Scientist: The target is the ASCH domain-containing protein from Halobacteriales archaeon QS_4_69_34: MSLLFQPEHVESIRAGTKTATRRDWAEAYGRPAVGSVRMAVTEPFTSDDECDCYIAIEDVYRQPLGAMDEADARAEGGYTLTEFRDAWREINGDGAWNGGTVVDVIEFRYVGRRRPTER

The starting minibinder is: GVNKKDLKKLLEFLEKNNGKEFIKELRKVLRNKKLSKEEKIKKAKKVGEKYIKGDKEAYKLFEAIVDDYFDTGEMLEFVEFLAGKFLGIPYF

Computed backbone of the complex, before any changes:
């Protein structure tokens, strides 16, 4: 299982400036397991041979958008909170930013250009 | 299963054949939280029938993608990729 990102967000992941992503997933969709390593990809159907950005999932939880602070926005890729809200509305619609809207938060760290070997 | 070569074929078709309207309607279906998984599958295929059924190869490819991604739970991310490409809507 992989997580899809824009190319500039993959660059931010590699740089260590993006360590979280928020997704407005339906309850029925599977979430990545904490402790797993996932491909961070810019296209669907990317294989391990093609992928050069791997992330380790550190936490997965749900939280209201209104609970975000400036540090949370920075973790999304160097955003201010205002910038992140604008981007969220562009993706999800103008009415999608509601402080009570609960979304999935996936926290992770960059672990390399190749899948790490197990200990 | 569906692979990147199959994806490129579908993208080429959509670039030539009203891909923006197809993606807008498909995205509305997938983002509707009131629909069950089964309802989303049915409605997504109806959108494909409306916009791409006239090309048997493209429709079969789309249908295979829908079936594969709803089994894995990745259909929303696939549609957001398409929205980025055809509608200019960035994905996080």
């Amino acid at each position: 299982m992989s997580l899809l990102f824009q190319p500039e967000h993959v660059e931010s992941i590699r740089a260590g400036t993006k360590t979280a992503t928020r997704r407005d997933w339906a309850e029925a969709y599977g979430r990545p397991a904490v402790g797993s390593v996932r491909m961070a990809v810019t296209e669907p159907f990317t294989s391990d041979d093609e992928c050069d950005c791997y992330i380790a999932i550190e936490d997965v939880y749900r939280q209201p958008l209104g609970a975000m602070d400036e540090a949370d926005a920075r973790a999304e890729g160097g955003y201010t909170l205002t910038e992140f809200r604008d981007a969220w509305r562009e993706i999800n619609g103008d009415g999608a930013w509601n402080g009570g809207t609960v979304v999935d938060v996936i926290e992770f760290r960059y672990v390399g250009r190749r899948r790490p070997t197990e200990r | 299963g569906v692979n990147k070569k199959d994806l490129k074929k579908l993208l080429e078709f959509l670039e030539k054949n009203n891909g923006k309207e197809f993606i807008k309607e498909l995205r509305k279906v997938l983002r509707n939280k009131k629909l069950s998984k089964e309802e989303k599958i049915k409605k997504a295929k109806k959108v494909g029938e409306k916009y791409i059924k006239g090309d048997k190869e493209a429709y079969k490819l789309f249908e295979a993608i829908v079936d594969d991604y709803f089994d894995t739970g990745e259909m929303l991310e696939f549609v957001e990729f398409l929205a980025g490409k055809f509608l200019g809507i960035p994905y996080f």

Colleague: All structures and binding outcomes here are computed predictions, not measurements.

Scientist: What does F81I+F92L do to the binder?

Colleague: Predicted binding is weaker, so the starting design remains the template, our best so far. Binder F81 lies against target E43 and P44, while terminal F92 nestles among target H9, Y79, F84, A87, W88 and I91. Smaller aliphatic side chains may cover these surfaces less well, but the variant's placement is too uncertain to tell.

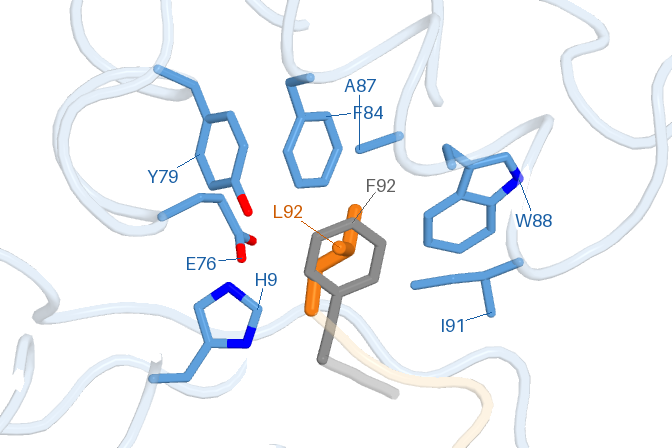
F92L near target H9, Y79, F84 and W88, with the old side chain gray, the new one orange and target residues blue. Dashes in these pictures mark polar contacts in a single prediction; a bond that most other predictions lack is treated as absent in the text.

Scientist: And V2K+Y91E?

Colleague: It scores far below the template, again without a reliable pose. Binder V2 normally touches target F45, and Y91 rests on target L4 and R23, hydrogen bonding to Q6 and R23. Both substitutions put charge where there was nonpolar packing, a plausible cost.

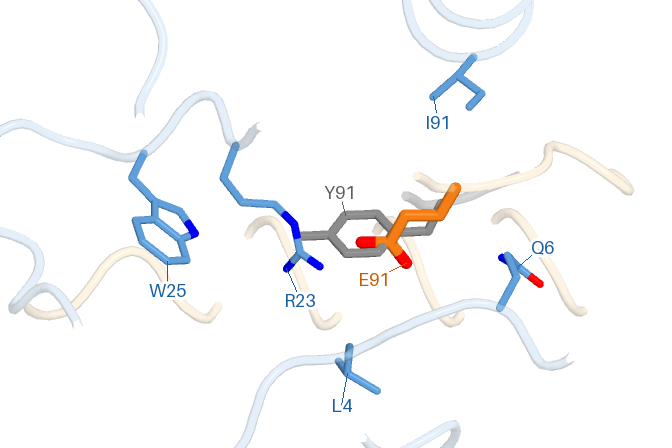
Y91E with target L4, Q6 and R23.

Scientist: How does K4L+F81Y fare?

Colleague: The modelled interface improves, and this becomes the template. In the binder's first helix, leucine gives up lysine's salt bridges to target E43 and E50 and its hydrogen bond to T46, but still touches all three and adds F45. Y81 keeps target E43 and P44 and also reaches target L4. Broader packing may outweigh exposed charge pairs, though either substitution could be responsible.

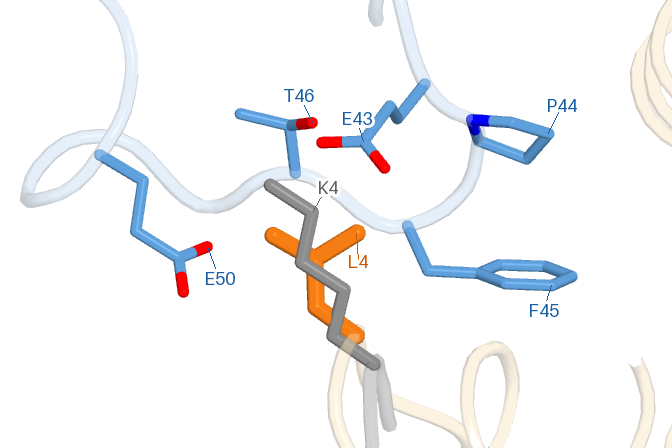
K4L with target E43, F45, T46 and E50.

Scientist: What about K40L?

Colleague: Predicted binding is stronger, and the substitution carries forward. Lysine in the third helix only grazes target Y29, whereas leucine settles against it. Binder F70 now touches Y29 too, L30 makes a backbone hydrogen bond with it, and K33 meets target A26. Leucine seems to complete a nonpolar seat for the tyrosine ring.

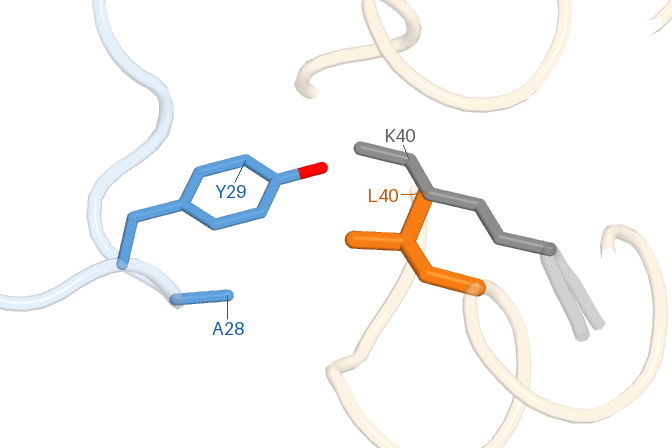
K40L with target A28 and Y29.

Scientist: Next is K8R+T72S.

Colleague: It scores about level with the template, which stays. Binder R8 forms a salt bridge to target E43 where lysine had no stable contact, and S72 touches target M1 as threonine did. An extra charge pair brings no evident gain in this combination.

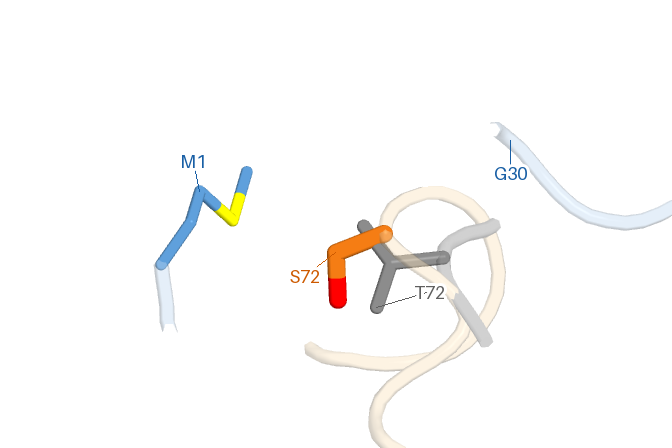
T72S with target M1 and G30.

Scientist: What happens with L7F?

Colleague: The modelled interface deteriorates. Phenylalanine touches target P44 and F45 just as leucine does, but neighboring binder L4 loses target F45 and E50. Binder K8 gains a salt bridge to target E43 and F70 reaches target A28, without making up the difference. The larger ring probably crowds the first helix's fit.

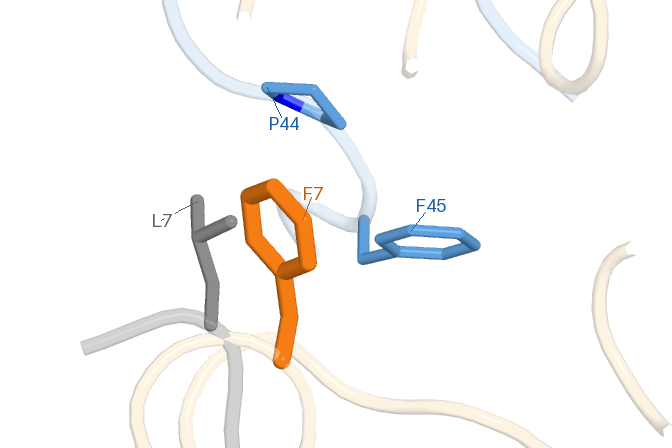
L7F with target P44 and F45.

Scientist: And L30V+E77D?

Colleague: This scores above the template and replaces it. V30, in the second helix, keeps the backbone hydrogen bond to target Y29. D77, in the fifth, keeps the salt bridge to target R23 and the hydrogen bond to target L4's backbone, while shedding contact with L3 and W25. Binder F70 gains target A28. Shorter side chains may allow closer seating, but their separate effects are unknown.

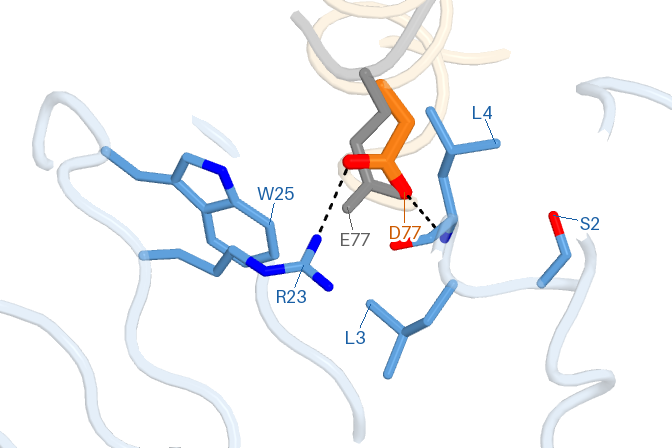
E77D with target L3, L4, R23 and W25.

Scientist: What does G73R give?

Colleague: Much weaker predicted binding. The loop glycine only brushes target G30. Arginine reaches target W25, Y29 and the S2 backbone, but brings positive charge near target R38. Binder F70 loses target A28, L76 loses target W25, and E74 loses a hydrogen bond to target S2. Both bulk and repulsion probably disturb the loop.

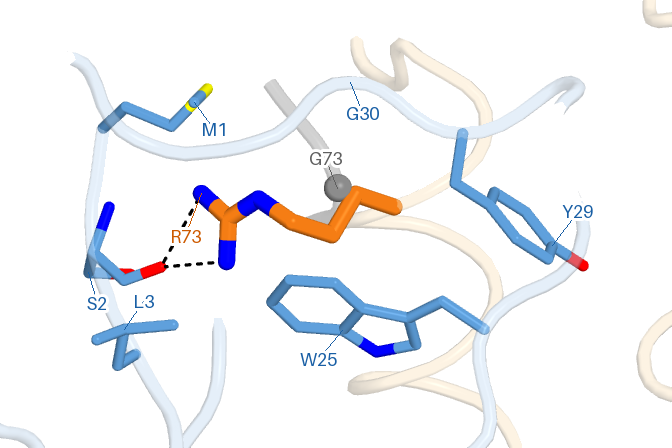
G73R with target S2, W25, Y29 and G30.

Scientist: How about E74H+F92A?

Colleague: The modelled interface deteriorates sharply. Binder E74 touches target M1 and hydrogen bonds to S2, whereas histidine turns toward target W25 and G30. In this template F92 lies by target Q6, H9 and R23, and alanine keeps all but the backbone bond to H9. Distant binder L4 also loses target T46 and E50, suggesting a wider shift that I can't assign to either substitution.

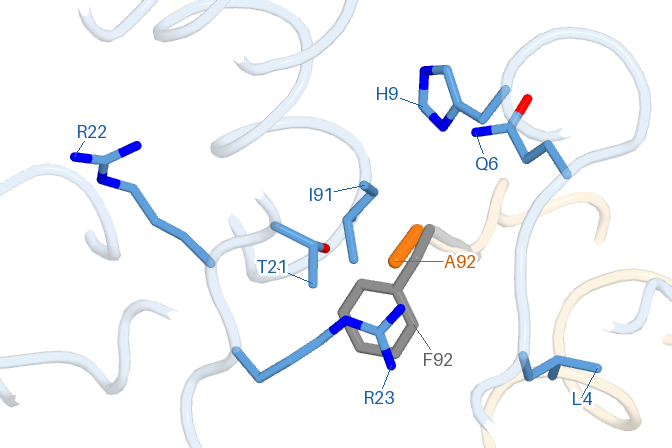
F92A with target Q6, H9 and R23.

Scientist: And F70Y+P90Q?

Colleague: That pair falls far below the template. Binder F70 lies against target A28 and Y29, but tyrosine hardly reaches Y29. In the tail, Q90 trades proline's packing on target E90 and I91 for Q6, and binder I89 loses target I91 too. The added polarity may suit neither site, and removing proline may loosen the tail.

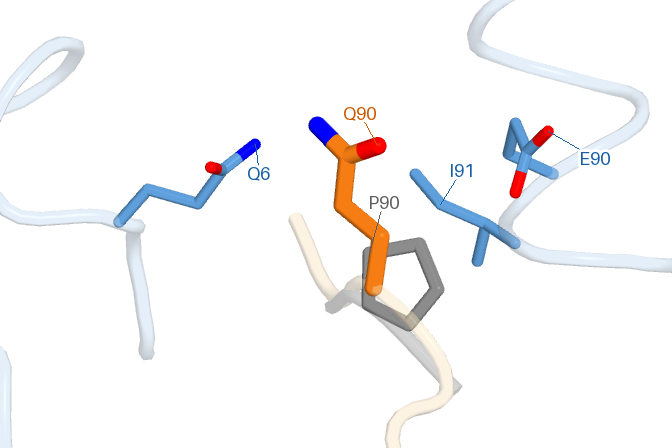
P90Q with target Q6, E90 and I91.

Scientist: What does T72P do?

Colleague: Predicted binding is far weaker. Threonine touches target M1 and makes a backbone hydrogen bond with target R38, and proline keeps neither. Binder E74 loses target M1 and a bond to S2, and F70 loses target A28, although R31 gains a bond to target I91's backbone. Proline restricts the backbone and lacks a hydroxyl, either of which could reshape the loop.

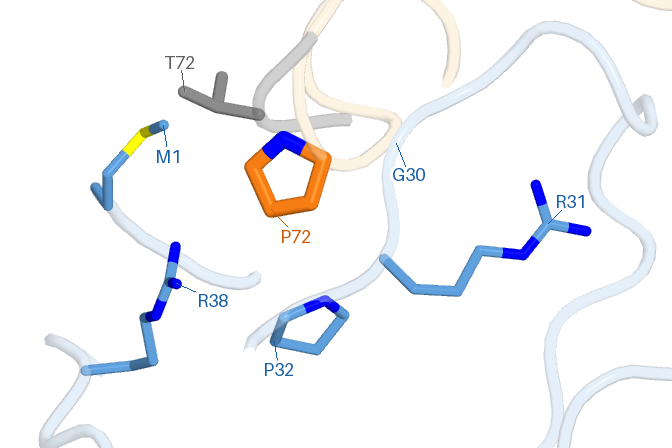
T72P with target M1, G30 and R38.

Scientist: What about L4F in the binder?

Colleague: It scores below the template. Leucine spans target E43, F45, T46 and E50, while phenylalanine touches only E43. This spot seems to need leucine's branched shape, since a larger hydrophobic side chain covers less of it.

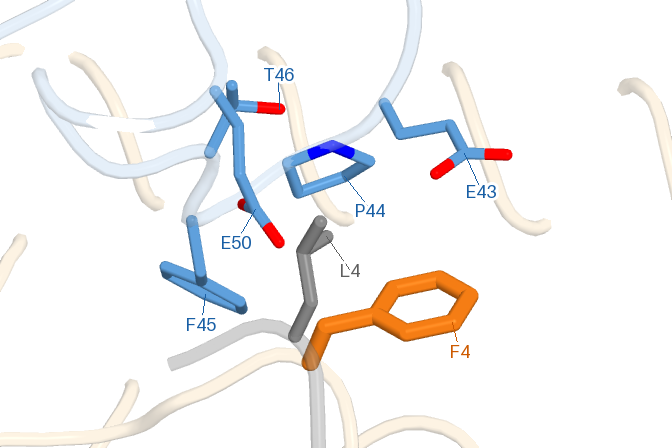
Binder L4F with target E43, F45, T46 and E50.

Scientist: And P90A+Y91S?

Colleague: There is a large drop in predicted binding. Binder Y91 lies across target L4, F5 and Q6 and hydrogen bonds to the T42 backbone, while serine offers only a bond to Q6. A90 scarcely reaches target E90 and I91, and binder I89 loses target I91. The smaller pair probably leaves the tail too little surface to grip with.

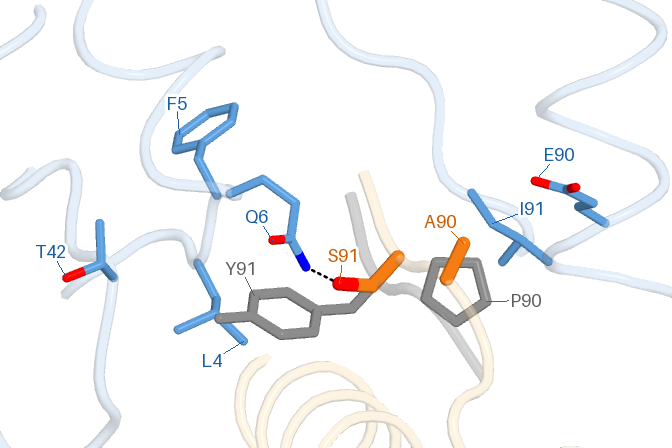
P90A+Y91S with target L4, F5, Q6, T42, E90 and I91.

Scientist: How does R27F+R31N compare?

Colleague: Predicted binding is essentially unchanged, and the template stays. These second-helix arginines hydrogen bond to target I91's backbone and to N92, respectively, and neither replacement holds a contact. Binder F92 also loses its bond to target H9. These bonds appear dispensable, perhaps because water can take their place.

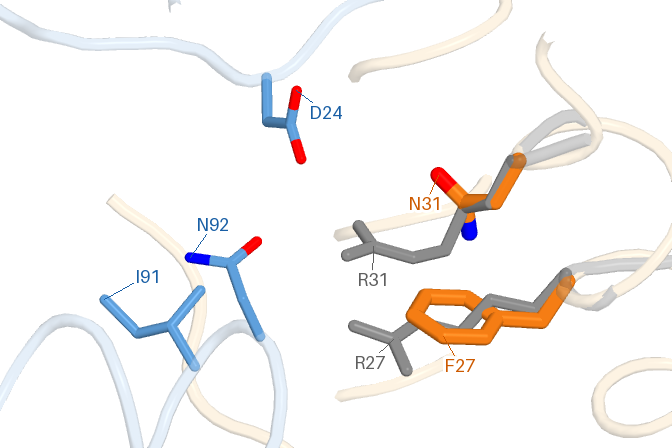
R27F+R31N with target D24, I91 and N92.

Scientist: And R31W+L76W?

Colleague: The modelled interface deteriorates. W31 replaces the hydrogen bond to target N92 with packing against D24 and N92. W76 keeps leucine's contacts with target W25 and Y29 and adds R23. Binder F92 gains target F84 and W88 but loses its H9 bond, and F70 loses target A28. With so much gained, the contacts don't readily explain the decline.

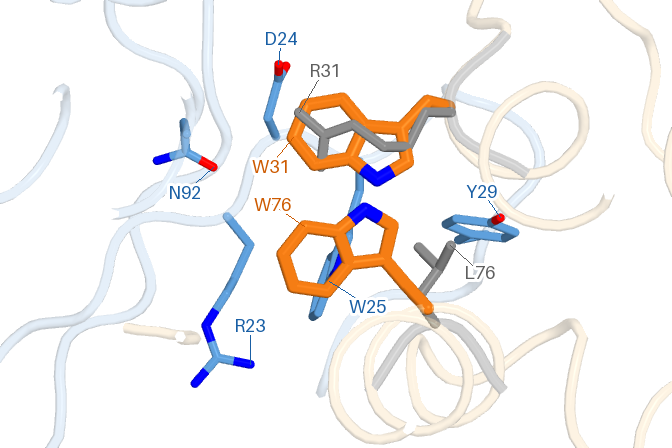
R31W+L76W with target R23, D24, W25, Y29 and N92.

Scientist: What comes of V30N+F70L?

Colleague: It scores far below the template. N30 still hydrogen bonds to target Y29, but L70 loses target A28 and only skims Y29, and binder L76 loses that tyrosine as well. The nonpolar seat around it seems to come apart.

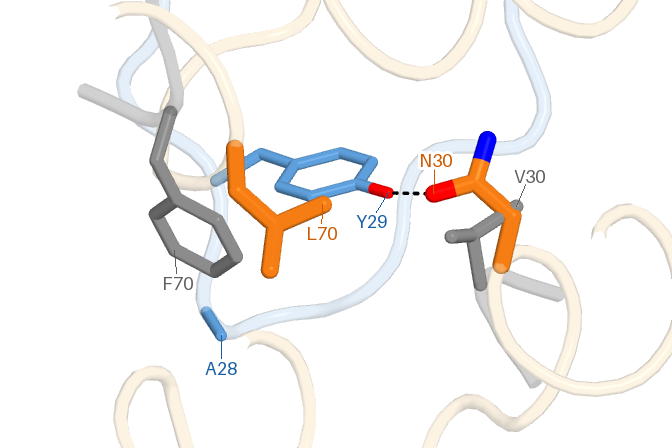
V30N+F70L with target A28 and Y29.

Scientist: And F70L alone?

Colleague: Predicted binding is weaker than the template's, though the drop is smaller than for the pair. L70 holds no stable target contact, and binder L76 again loses target Y29. The phenyl ring evidently matters in itself, and V30N probably adds a cost of its own.

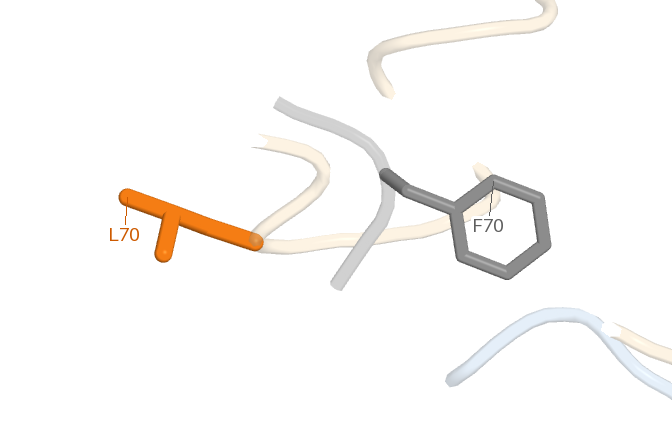
F70L with the old binder laid onto the new pose, and no target residue close enough to be drawn.

Scientist: What does T72V do?

Colleague: The modelled interface deteriorates greatly. Valine loses target M1 and the backbone bond with R38, and just brushes G30. Binder E74 loses target M1, and F70 loses target A28. Valine is about threonine's size, and serine was tolerated alongside K8R in an earlier template, so the hydroxyl may be what organizes this loop.

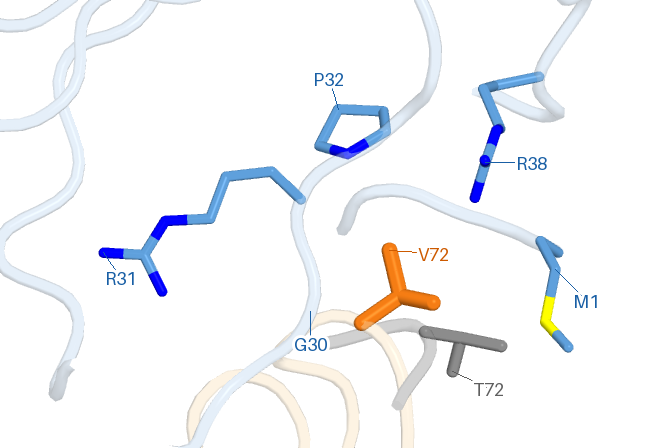
T72V with target M1, G30 and R38.

Scientist: Which design is best overall?

Colleague: The one carrying K4L+L30V+K40L+E77D+F81Y. It scores far above the start, with a confidently predicted interface: GVNLKDLKKLLEFLEKNNGKEFIKELRKVVRNKKLSKEELIKKAKKVGEKYIKGDKEAYKLFEAIVDDYFDTGEMLDFVEYLAGKFLGIPYF

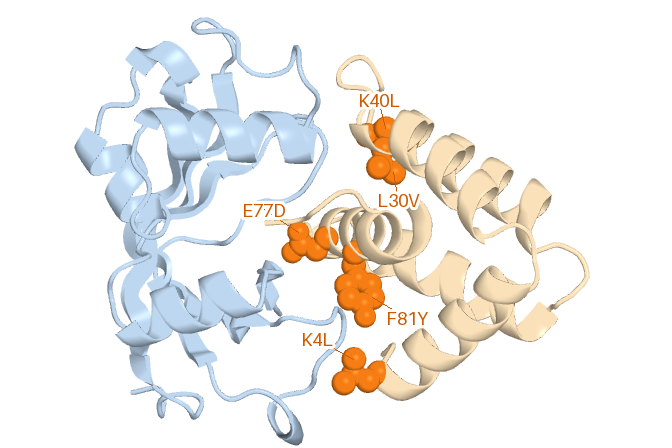
The final complex, with the target pale blue, the binder pale orange and side chains that differ from the start as orange spheres.

Scientist: So what does this target want from a binder?

Colleague: The predictions favor closely fitted nonpolar packing on two target loops. At E43 to T46, they prefer leucine to phenylalanine at binder positions 4 and 7, with V2 and Y81 alongside. Around target Y29, they favor binder L40 and F70, accompanied by V30 and L76.

Near the target's N-terminus, they favor glycine at binder 73 and a small hydroxyl side chain at 72. The best design also has acids at 74 and 77, facing target S2 and R23, and a P90, Y91, F92 tail spanning target I91 and L4 to H9. Support for those acids and the tail comes only from paired substitutions.

The predictions argue against shrinking the tail, putting bulk or positive charge at binder 73, and removing the hydroxyl at 72. Extra contacts are a poor guide by themselves, since a new side chain can gain several while its neighbors lose theirs.